# Tuning a minibinder against an EthD domain-containing protein

The target was an EthD domain-containing protein from Hypoxylaceae.

Target sequence: MVGQQLIKYTLEHYRKEGVSEEGFLKWFQEVHIPHGVPVLKKHGITKYAVHVRLPKVAEAFGAELKQFRPTWEVSAADLVLEYYMEDLNMIKSALADPEWNAKAVRGQEDWVDAERSTIHIGYEIVYLEGGKIVNA

Starting minibinder, 92 residues: SSVSSESNKKLLKKLIKLVKKIRKKVGLKELEKMKKFGVFDKELVSHIIKAIKKNKDPEKAAKEILKYVNKDKKARFEAWRFIHVIQFLYPD

Folding the sequences together gives this model.
């Protein structure tokens, strides 16, 4: 049985100038997550995960990558937020919920450089999982 | 930190498009509902509504909004969030 292709909404955030990487992650995990995740659950989001930047690894890999791909860059986004849903309207309803504004957005102005934030929308097709080739 | 001239030019272009989209697709009536129910920051939405009602020219309305958001870092954050969410909810 092949799993259903879910819609994936991806949001990249950059921390504000003067905010440390450690402080940003701590705020995200301790303040944003406890307030935001229940709202996402209420609206039918089936998975919410974050790719947290590994600055030392990213810097070292970027330096090595430059030798072979001089025009490529390792993204500097501090968080890549990944939301999975069966219907795009689920994230739309979450974003339109006053509770999201009151609980998840409040305070972000001190932590997130919203001008730099970007969104990608699509779905995920898995070709290798758990060491096994699938769908290919 | 200080807001650059290039950042203000970028935001102004986005605000002009936002004003046009509010008039064409969203509507002031819907925006008043969003304000009433707290979907977005109420102070920001109030300034957006007032600027749009006051100015027929989308550029003049957008410049008025920009003046407001430049005086307050919270307002600037909320303006960028509003632009992103409205674009998502009401695509071109």
């Amino acid at each position: 049985m092949v799993g259903q292709q879910l819609i994936k909404y991806t949001l990249e955030h950059y921390r504000k100038e003067g905010v440390s990487e450690e402080g940003f992650l701590k705020w995200f995990q301790e303040v944003h997550i406890p307030h935001g995740v229940p709202v996402l659950k209420k609206h039918g989001i089936t998975k919410y995960a974050v790719h947290v930047r590994l600055p030392k690894v990213a810097e070292a890999f970027g330096a090595e990558l430059k030798q072979f791909r001089p025009t490529w860059e390792v993204s500097a986004a501090d968080l890549v937020l990944e939301y999975y849903m069966e219907d795009l309207n689920m994230i739309k309803s979450a974003l339109a919920d006053p509770e999201w504004n009151a609980k998840a957005v409040r305070g972000q102005e001190d932590w997130v450089d919203a001008e730099r934030s970007t969104i990608h929308i699509g779905y995920e097709i898995v070709y290798l999982e758990g060491g096994k080739i699938v769908n290919a | 930190s200080s807001v650059s001239s290039e950042s203000n030019k970028k935001l102004l272009k986005k605000l002009i498009k936002l004003v046009k989209k509010i008039r064409k697709k969203v509507g002031l009536k819907e925006l008043e509902k969003m304000k009433k129910f707290g979907v977005f920051d109420k102070e920001l939405v109030s300034h957006i509504i007032k600027a749009i009602k006051k100015n027929k020219d989308p550029e003049k309305a957008a410049k008025e909004i920009l003046k407001y958001v430049n005086k307050d870092k919270k307002a600037r954050f909320e303006a960028w969030r509003f632009i992103h969410v409205i674009q998502f909810l009401y695509p071109d």

The site was mostly helical. The binder's helix 5 ran from the target's acidic Glu109, Asp110 and Glu115, past Val105, to a largely hydrophobic patch around Tyr9, Ile91 and Leu95. A binder loop at positions 38–40 lay beside target Ala96 and Asn101.

All structures were computer models, and the effects on binding were predicted from them rather than measured.

## p.Val39Tyr

The binder's loop residue Val39, which rested against target Ala96, became tyrosine. Scoring p.Val39Tyr suggested far poorer binding than for the start, which remained the working design. The mutant had no reliable placement on the target, perhaps because the ring was too large for valine's space.

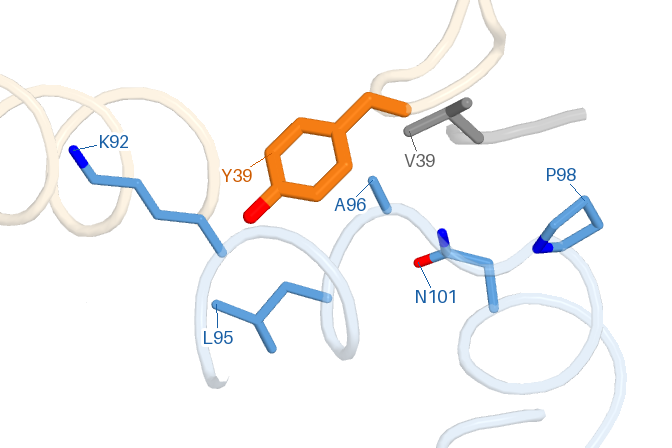
Binder p.Val39Tyr near target Ala96, Pro98 and Asn101, with the old side chain gray, the new one orange and target residues blue. Throughout, dashed lines are the polar contacts of just the one model drawn; the text counts only contacts that most of the models share.

## p.Ser1Arg and p.Arg81Trp

This mutant changed the binder's terminal Ser1, hydrogen-bonded to target Glu17, and its helix 5 residue Arg81, which lay against target Val105. It was predicted to engage the target far less strongly than the working design did. No convincing complex emerged. Tryptophan may have crowded the interface, but the two effects could not be separated.

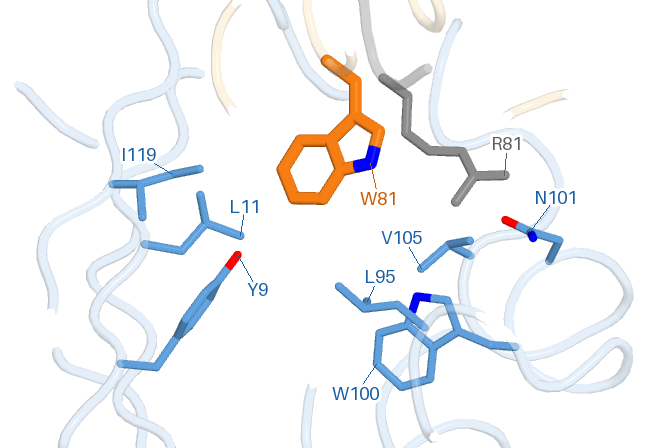
Binder p.Arg81Trp with target Leu95, Trp100, Asn101 and Val105.

## p.Arg81Asn

Here binder Arg81 alone was replaced, putting a short amide opposite target Val105. As a result of p.Arg81Asn, predicted affinity fell sharply. The binding mode became uncertain, plausibly because asparagine lacked both the reach and the charge of arginine.

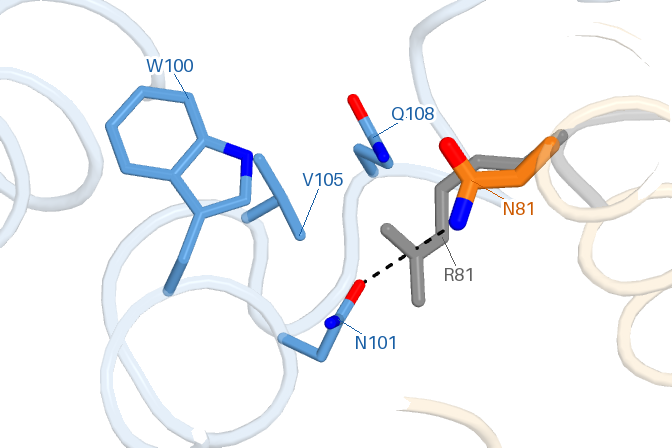
Binder p.Arg81Asn with target Trp100, Asn101, Val105 and Gln108.

## p.Phe40Ile

The binder's loop residue Phe40 only grazed target Asn101. Once p.Phe40Ile was made, the binder was expected to grip far more loosely than the working design did. It could not be placed with confidence. So slight a contact did not explain the loss; the ring may instead have supported the loop's shape.

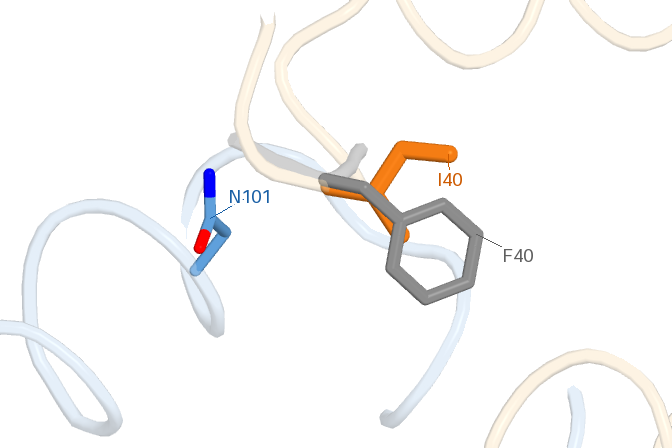
Binder p.Phe40Ile, laid onto the earlier pose, beside target Asn101.

## p.Ser1Asp

Binder Ser1, the hydrogen-bond partner of target Glu17, became aspartate. Relative to the working design, this made the modelled interaction neither clearly stronger nor weaker, and serine stayed. Asp1 only brushed Glu17. A flexible chain end could probably keep the like charges apart at little cost.

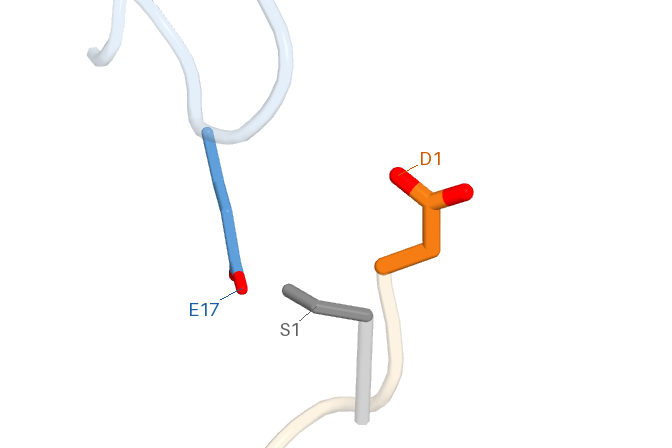
Binder p.Ser1Asp beside target Glu17.

## p.Gly38Leu and p.Phe88Leu

Leucine replaced both binder Gly38, whose loop backbone hydrogen-bonded to target Asn101, and binder Phe88, which reached from helix 5 to target Tyr9, Leu88, Ile91, Lys92, Leu95 and Ile121. Scoring the pair suggested far poorer binding. The model gave no dependable arrangement. Glycine allows backbone angles that leucine disfavors, and leucine fills less space than phenylalanine, so either change could have mattered.

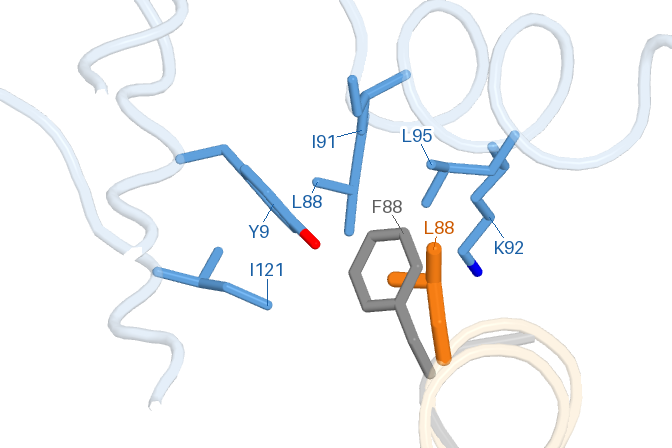
Binder p.Phe88Leu, laid onto the earlier pose, with target Tyr9, Lys92 and Leu95.

## p.Phe77Lys

On binder helix 5, Phe77 nestled among target Val105, Gln108, Glu109 and Ala114. The p.Phe77Lys mutant was computed to engage the target far less strongly than the working design did. Its position was unresolved. Nearby acidic residues apparently could not compensate lysine for the loss of a broad nonpolar ring.

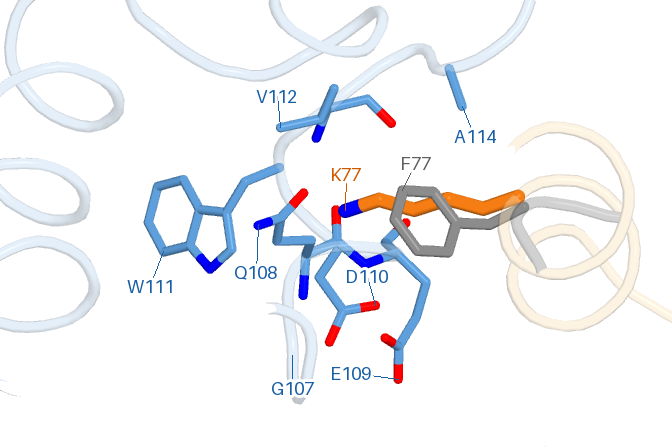
Binder p.Phe77Lys, laid onto the earlier pose, with target Gln108, Glu109 and Ala114.

## p.Phe37Lys

Phe37, in binder helix 2, made only glancing contact with target Pro98. As a result of p.Phe37Lys, predicted affinity increased, and this mutant became the working design. Lys37 touched Pro98 just as lightly, so that contact did not explain the gain. A charged side chain may have suited the interface's rim better than an underused ring.

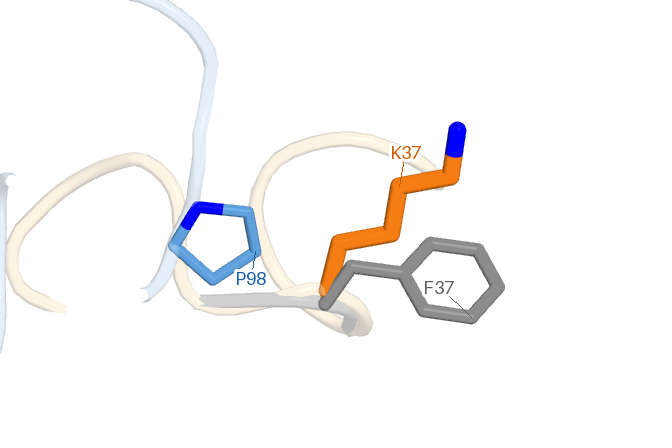
Binder p.Phe37Lys beside target Pro98.

## p.Arg81Phe

In the new working design, binder Arg81 hydrogen-bonded to target Asn101 as well as meeting Val105. Once p.Arg81Phe was made, the binder was predicted to hold the target far more loosely. No trustworthy pose was found. Phenylalanine offered nonpolar surface, but probably could not stand in for a flexible hydrogen-bond donor.

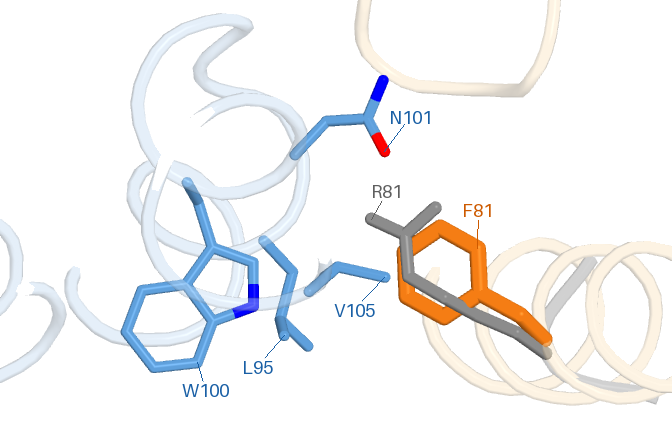
Binder p.Arg81Phe, laid onto the earlier pose, with target Trp100, Asn101 and Val105.

## p.Arg81Glu

This mutation reversed the charge of binder Arg81, next to target Asn101 and Val105. Relative to the working design, it made the computed interaction far weaker. Glu81 still met Val105, and binder Val39 gained contact with target Pro98, but position 81 lost its hydrogen bond. Together, the substitutions here implied a need for both arginine's long stem and its positive, hydrogen-donating tip.

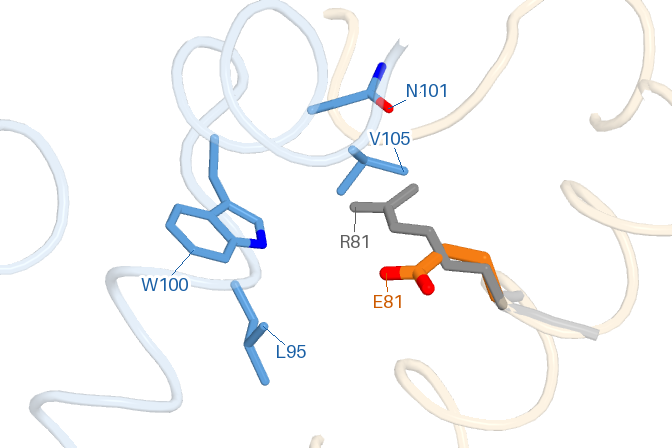
Binder p.Arg81Glu with target Leu95, Trp100, Asn101 and Val105.

## p.Lys10Arg and p.Pro91Leu

Binder Lys10, in helix 1, skimmed target Glu115, while binder Pro91, in the terminal loop, had no steady partner. Scoring p.Lys10Arg with p.Pro91Leu suggested better binding, and both entered the working design. Arg10 formed a salt bridge with Glu115, and Leu91 lightly touched target Lys92. Arginine's guanidinium pairs well with carboxylates, which offered one explanation, but neither mutation was tested alone.

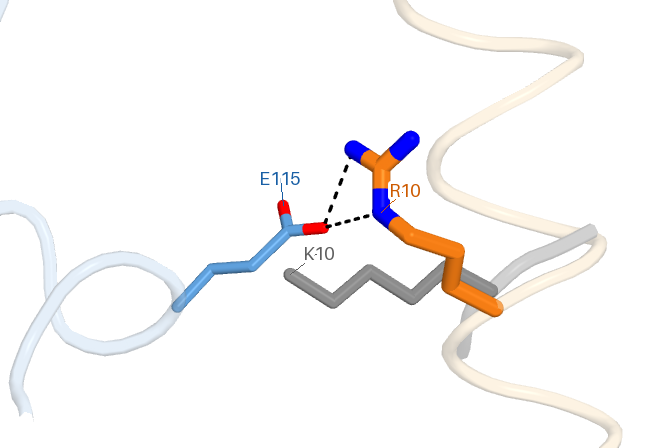
Binder p.Lys10Arg beside target Glu115.

## p.Phe88Leu

Binder Phe88, seated in the patch around target Tyr9 and Leu95, now became leucine with no accompanying mutation. The mutant was predicted to engage the target more strongly than the working design did, and took its place.

The leucine kept contact only with target Tyr9 and Lys92, so the gain may have come from an easier fit. This also cast suspicion on p.Gly38Leu in the earlier pair, although the surrounding sequence had since changed.

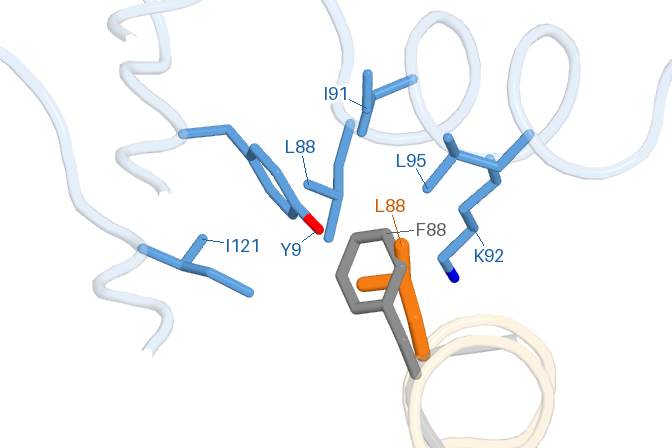
Binder p.Phe88Leu with target Tyr9, Leu88, Ile91, Lys92, Leu95 and Ile121.

## p.Leu88Tyr

The binder's new Leu88, against target Tyr9 and Lys92, was exchanged for tyrosine. As a result, computed affinity dropped steeply. Tyr88 met target Ile119 instead of those partners. With leucine ahead of both aromatic residues, the patch seemed to prefer a moderate nonpolar side chain, and burying a hydroxyl may have added a penalty.

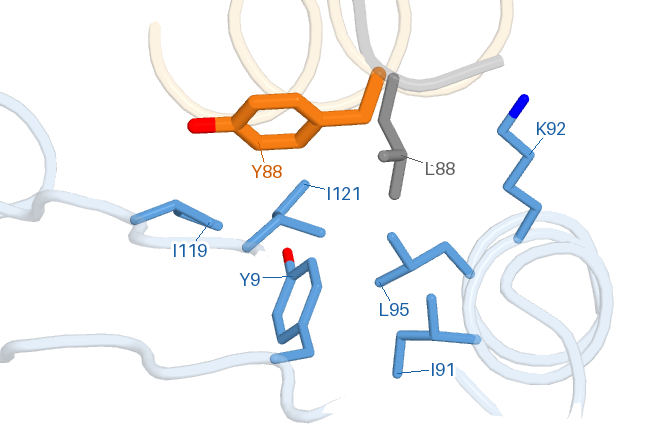
Binder p.Leu88Tyr with target Tyr9, Lys92 and Ile119.

## p.Phe77Arg and p.Leu91Gln

Binder Phe77 lay against target Val105, Gln108, Glu109 and Ala114, while binder Leu91 grazed target Leu88 and Lys92. Once p.Phe77Arg and p.Leu91Gln were made, the expected grip was far looser than the working design's. The complex was poorly defined. Losing the ring was a plausible cause, given p.Phe77Lys, but the glutamine could have contributed.

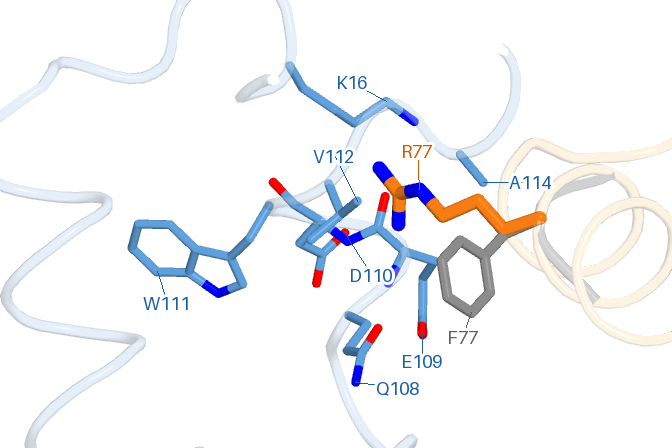
Binder p.Phe77Arg, laid onto the earlier pose, with target Gln108, Glu109 and Ala114.

## p.Val39Asp and p.Leu91Asp

Aspartate replaced binder Val39, which rested on target Ala96, and binder Leu91, at the edge of target Leu88 and Lys92. Relative to the working design, the pair made the predicted interaction far weaker. No clear binding mode remained. Stripping water from a carboxylate beside Ala96 would probably have been costly, though neither mutation could be blamed alone.

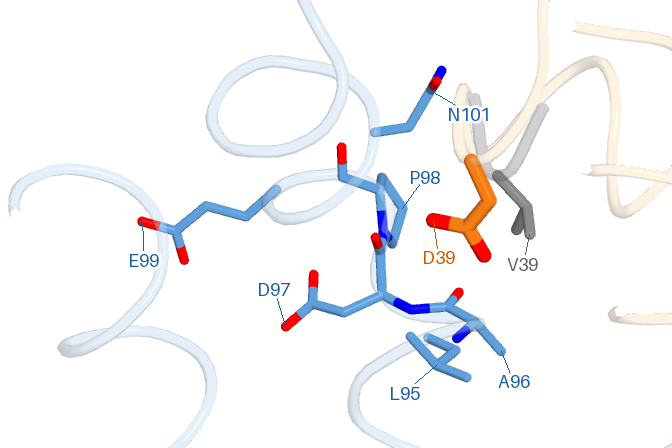
Binder p.Val39Asp, laid onto the earlier pose, with target Ala96, Asp97 and Glu99.

## p.Phe40Val

In the working design, binder Phe40 now made a backbone hydrogen bond to target Asn101. Scoring p.Phe40Val suggested poorer binding. Val40 scarcely reached Asn101. Binder Lys73 lost its salt bridge to target Asp110, and binder Leu89 left target Ala96, although binder Leu88 gained target Leu95. These scattered changes hinted that the smaller side chain had altered how the whole binder sat.

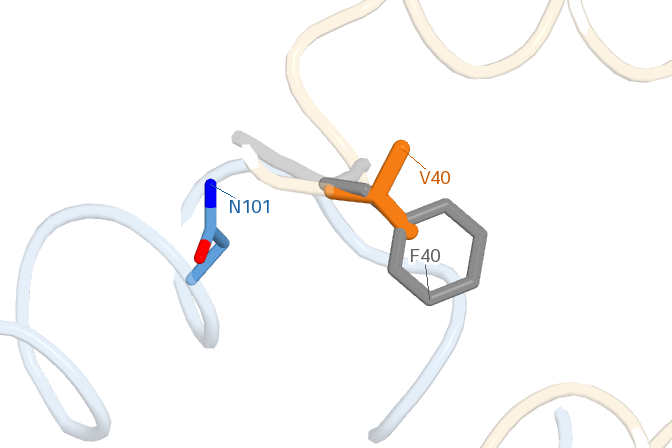
Binder p.Phe40Val beside target Asn101.

## p.Phe40Lys

Lysine next replaced binder Phe40, beside target Asn101. This mutant was modelled as engaging the target far less strongly than the working design did. It could not be reliably positioned. With isoleucine, valine and lysine all falling short, the ring itself seemed important, perhaps for bracing the loop.

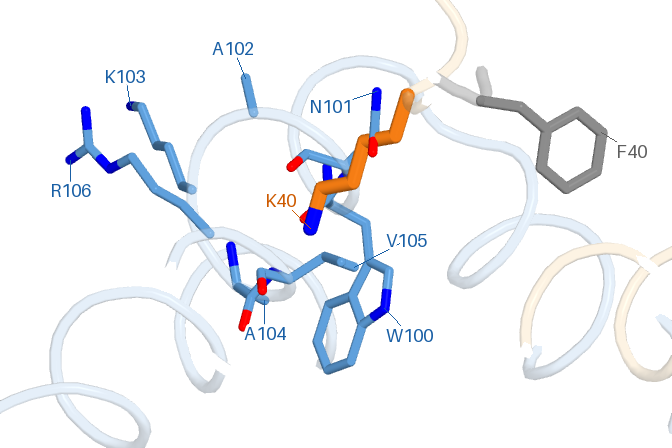
Binder p.Phe40Lys, laid onto the earlier pose, with target Asn101, Val105 and Arg106.

## p.Lys37Arg

Binder Lys37, in faint contact with target Pro98, became arginine. With p.Lys37Arg, predicted affinity roughly held, and lysine stayed. Arg37 brushed target Ala96 and Pro98, suggesting that either long, positive side chain suited this peripheral position.

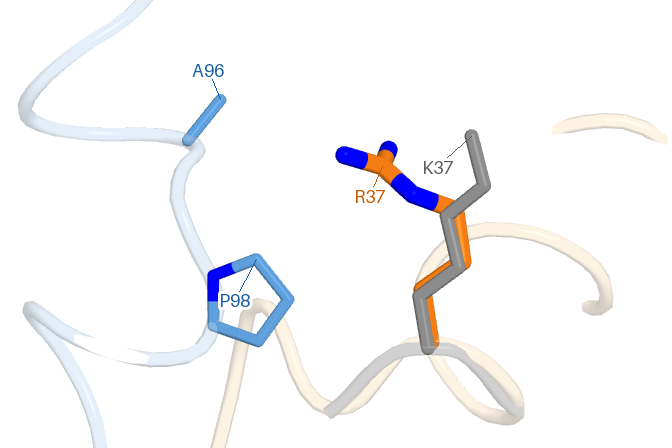
Binder p.Lys37Arg beside target Ala96 and Pro98.

## The final design

The best design of the series carried p.Lys10Arg, p.Phe37Lys, p.Phe88Leu and p.Pro91Leu. Its predicted binding was far better than the start's, and its interface was modelled with confidence.

Final sequence: SSVSSESNKRLLKKLIKLVKKIRKKVGLKELEKMKKKGVFDKELVSHIIKAIKKNKDPEKAAKEILKYVNKDKKARFEAWRFIHVIQLLYLD

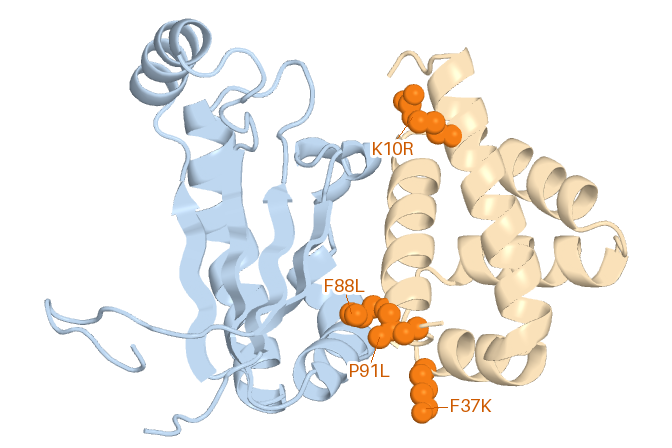
The final complex, with the target pale blue, the binder pale orange and side chains that differ from the start as orange spheres.

## What this target wants from a binder

The predictions favored an interface carried by binder helix 5 and the loop at positions 38–40. On the helix, they favored aromatic Phe77 against target Val105 and its neighbors, long, hydrogen-donating Arg81 at target Asn101, and compact, nonpolar Leu88 against target Tyr9 and Lys92. In the loop, they favored small, nonpolar Val39 on target Ala96, with aromatic Phe40 and probably Gly38 preserving backbone hydrogen bonds to target Asn101.

Around this core, the best model paired binder Arg10 and Lys73 with target Glu115 and Asp110, respectively. Lysine or arginine suited binder position 37, while Ser1's hydrogen bond appeared dispensable.

The predictions argued against putting a positive charge in place of binder Phe77, any tested replacement of Arg81 or Phe40, and aromatic bulk at positions 39 and 88. Leucine at 38 and aspartate at 39 also looked risky, though each was seen only alongside another mutation.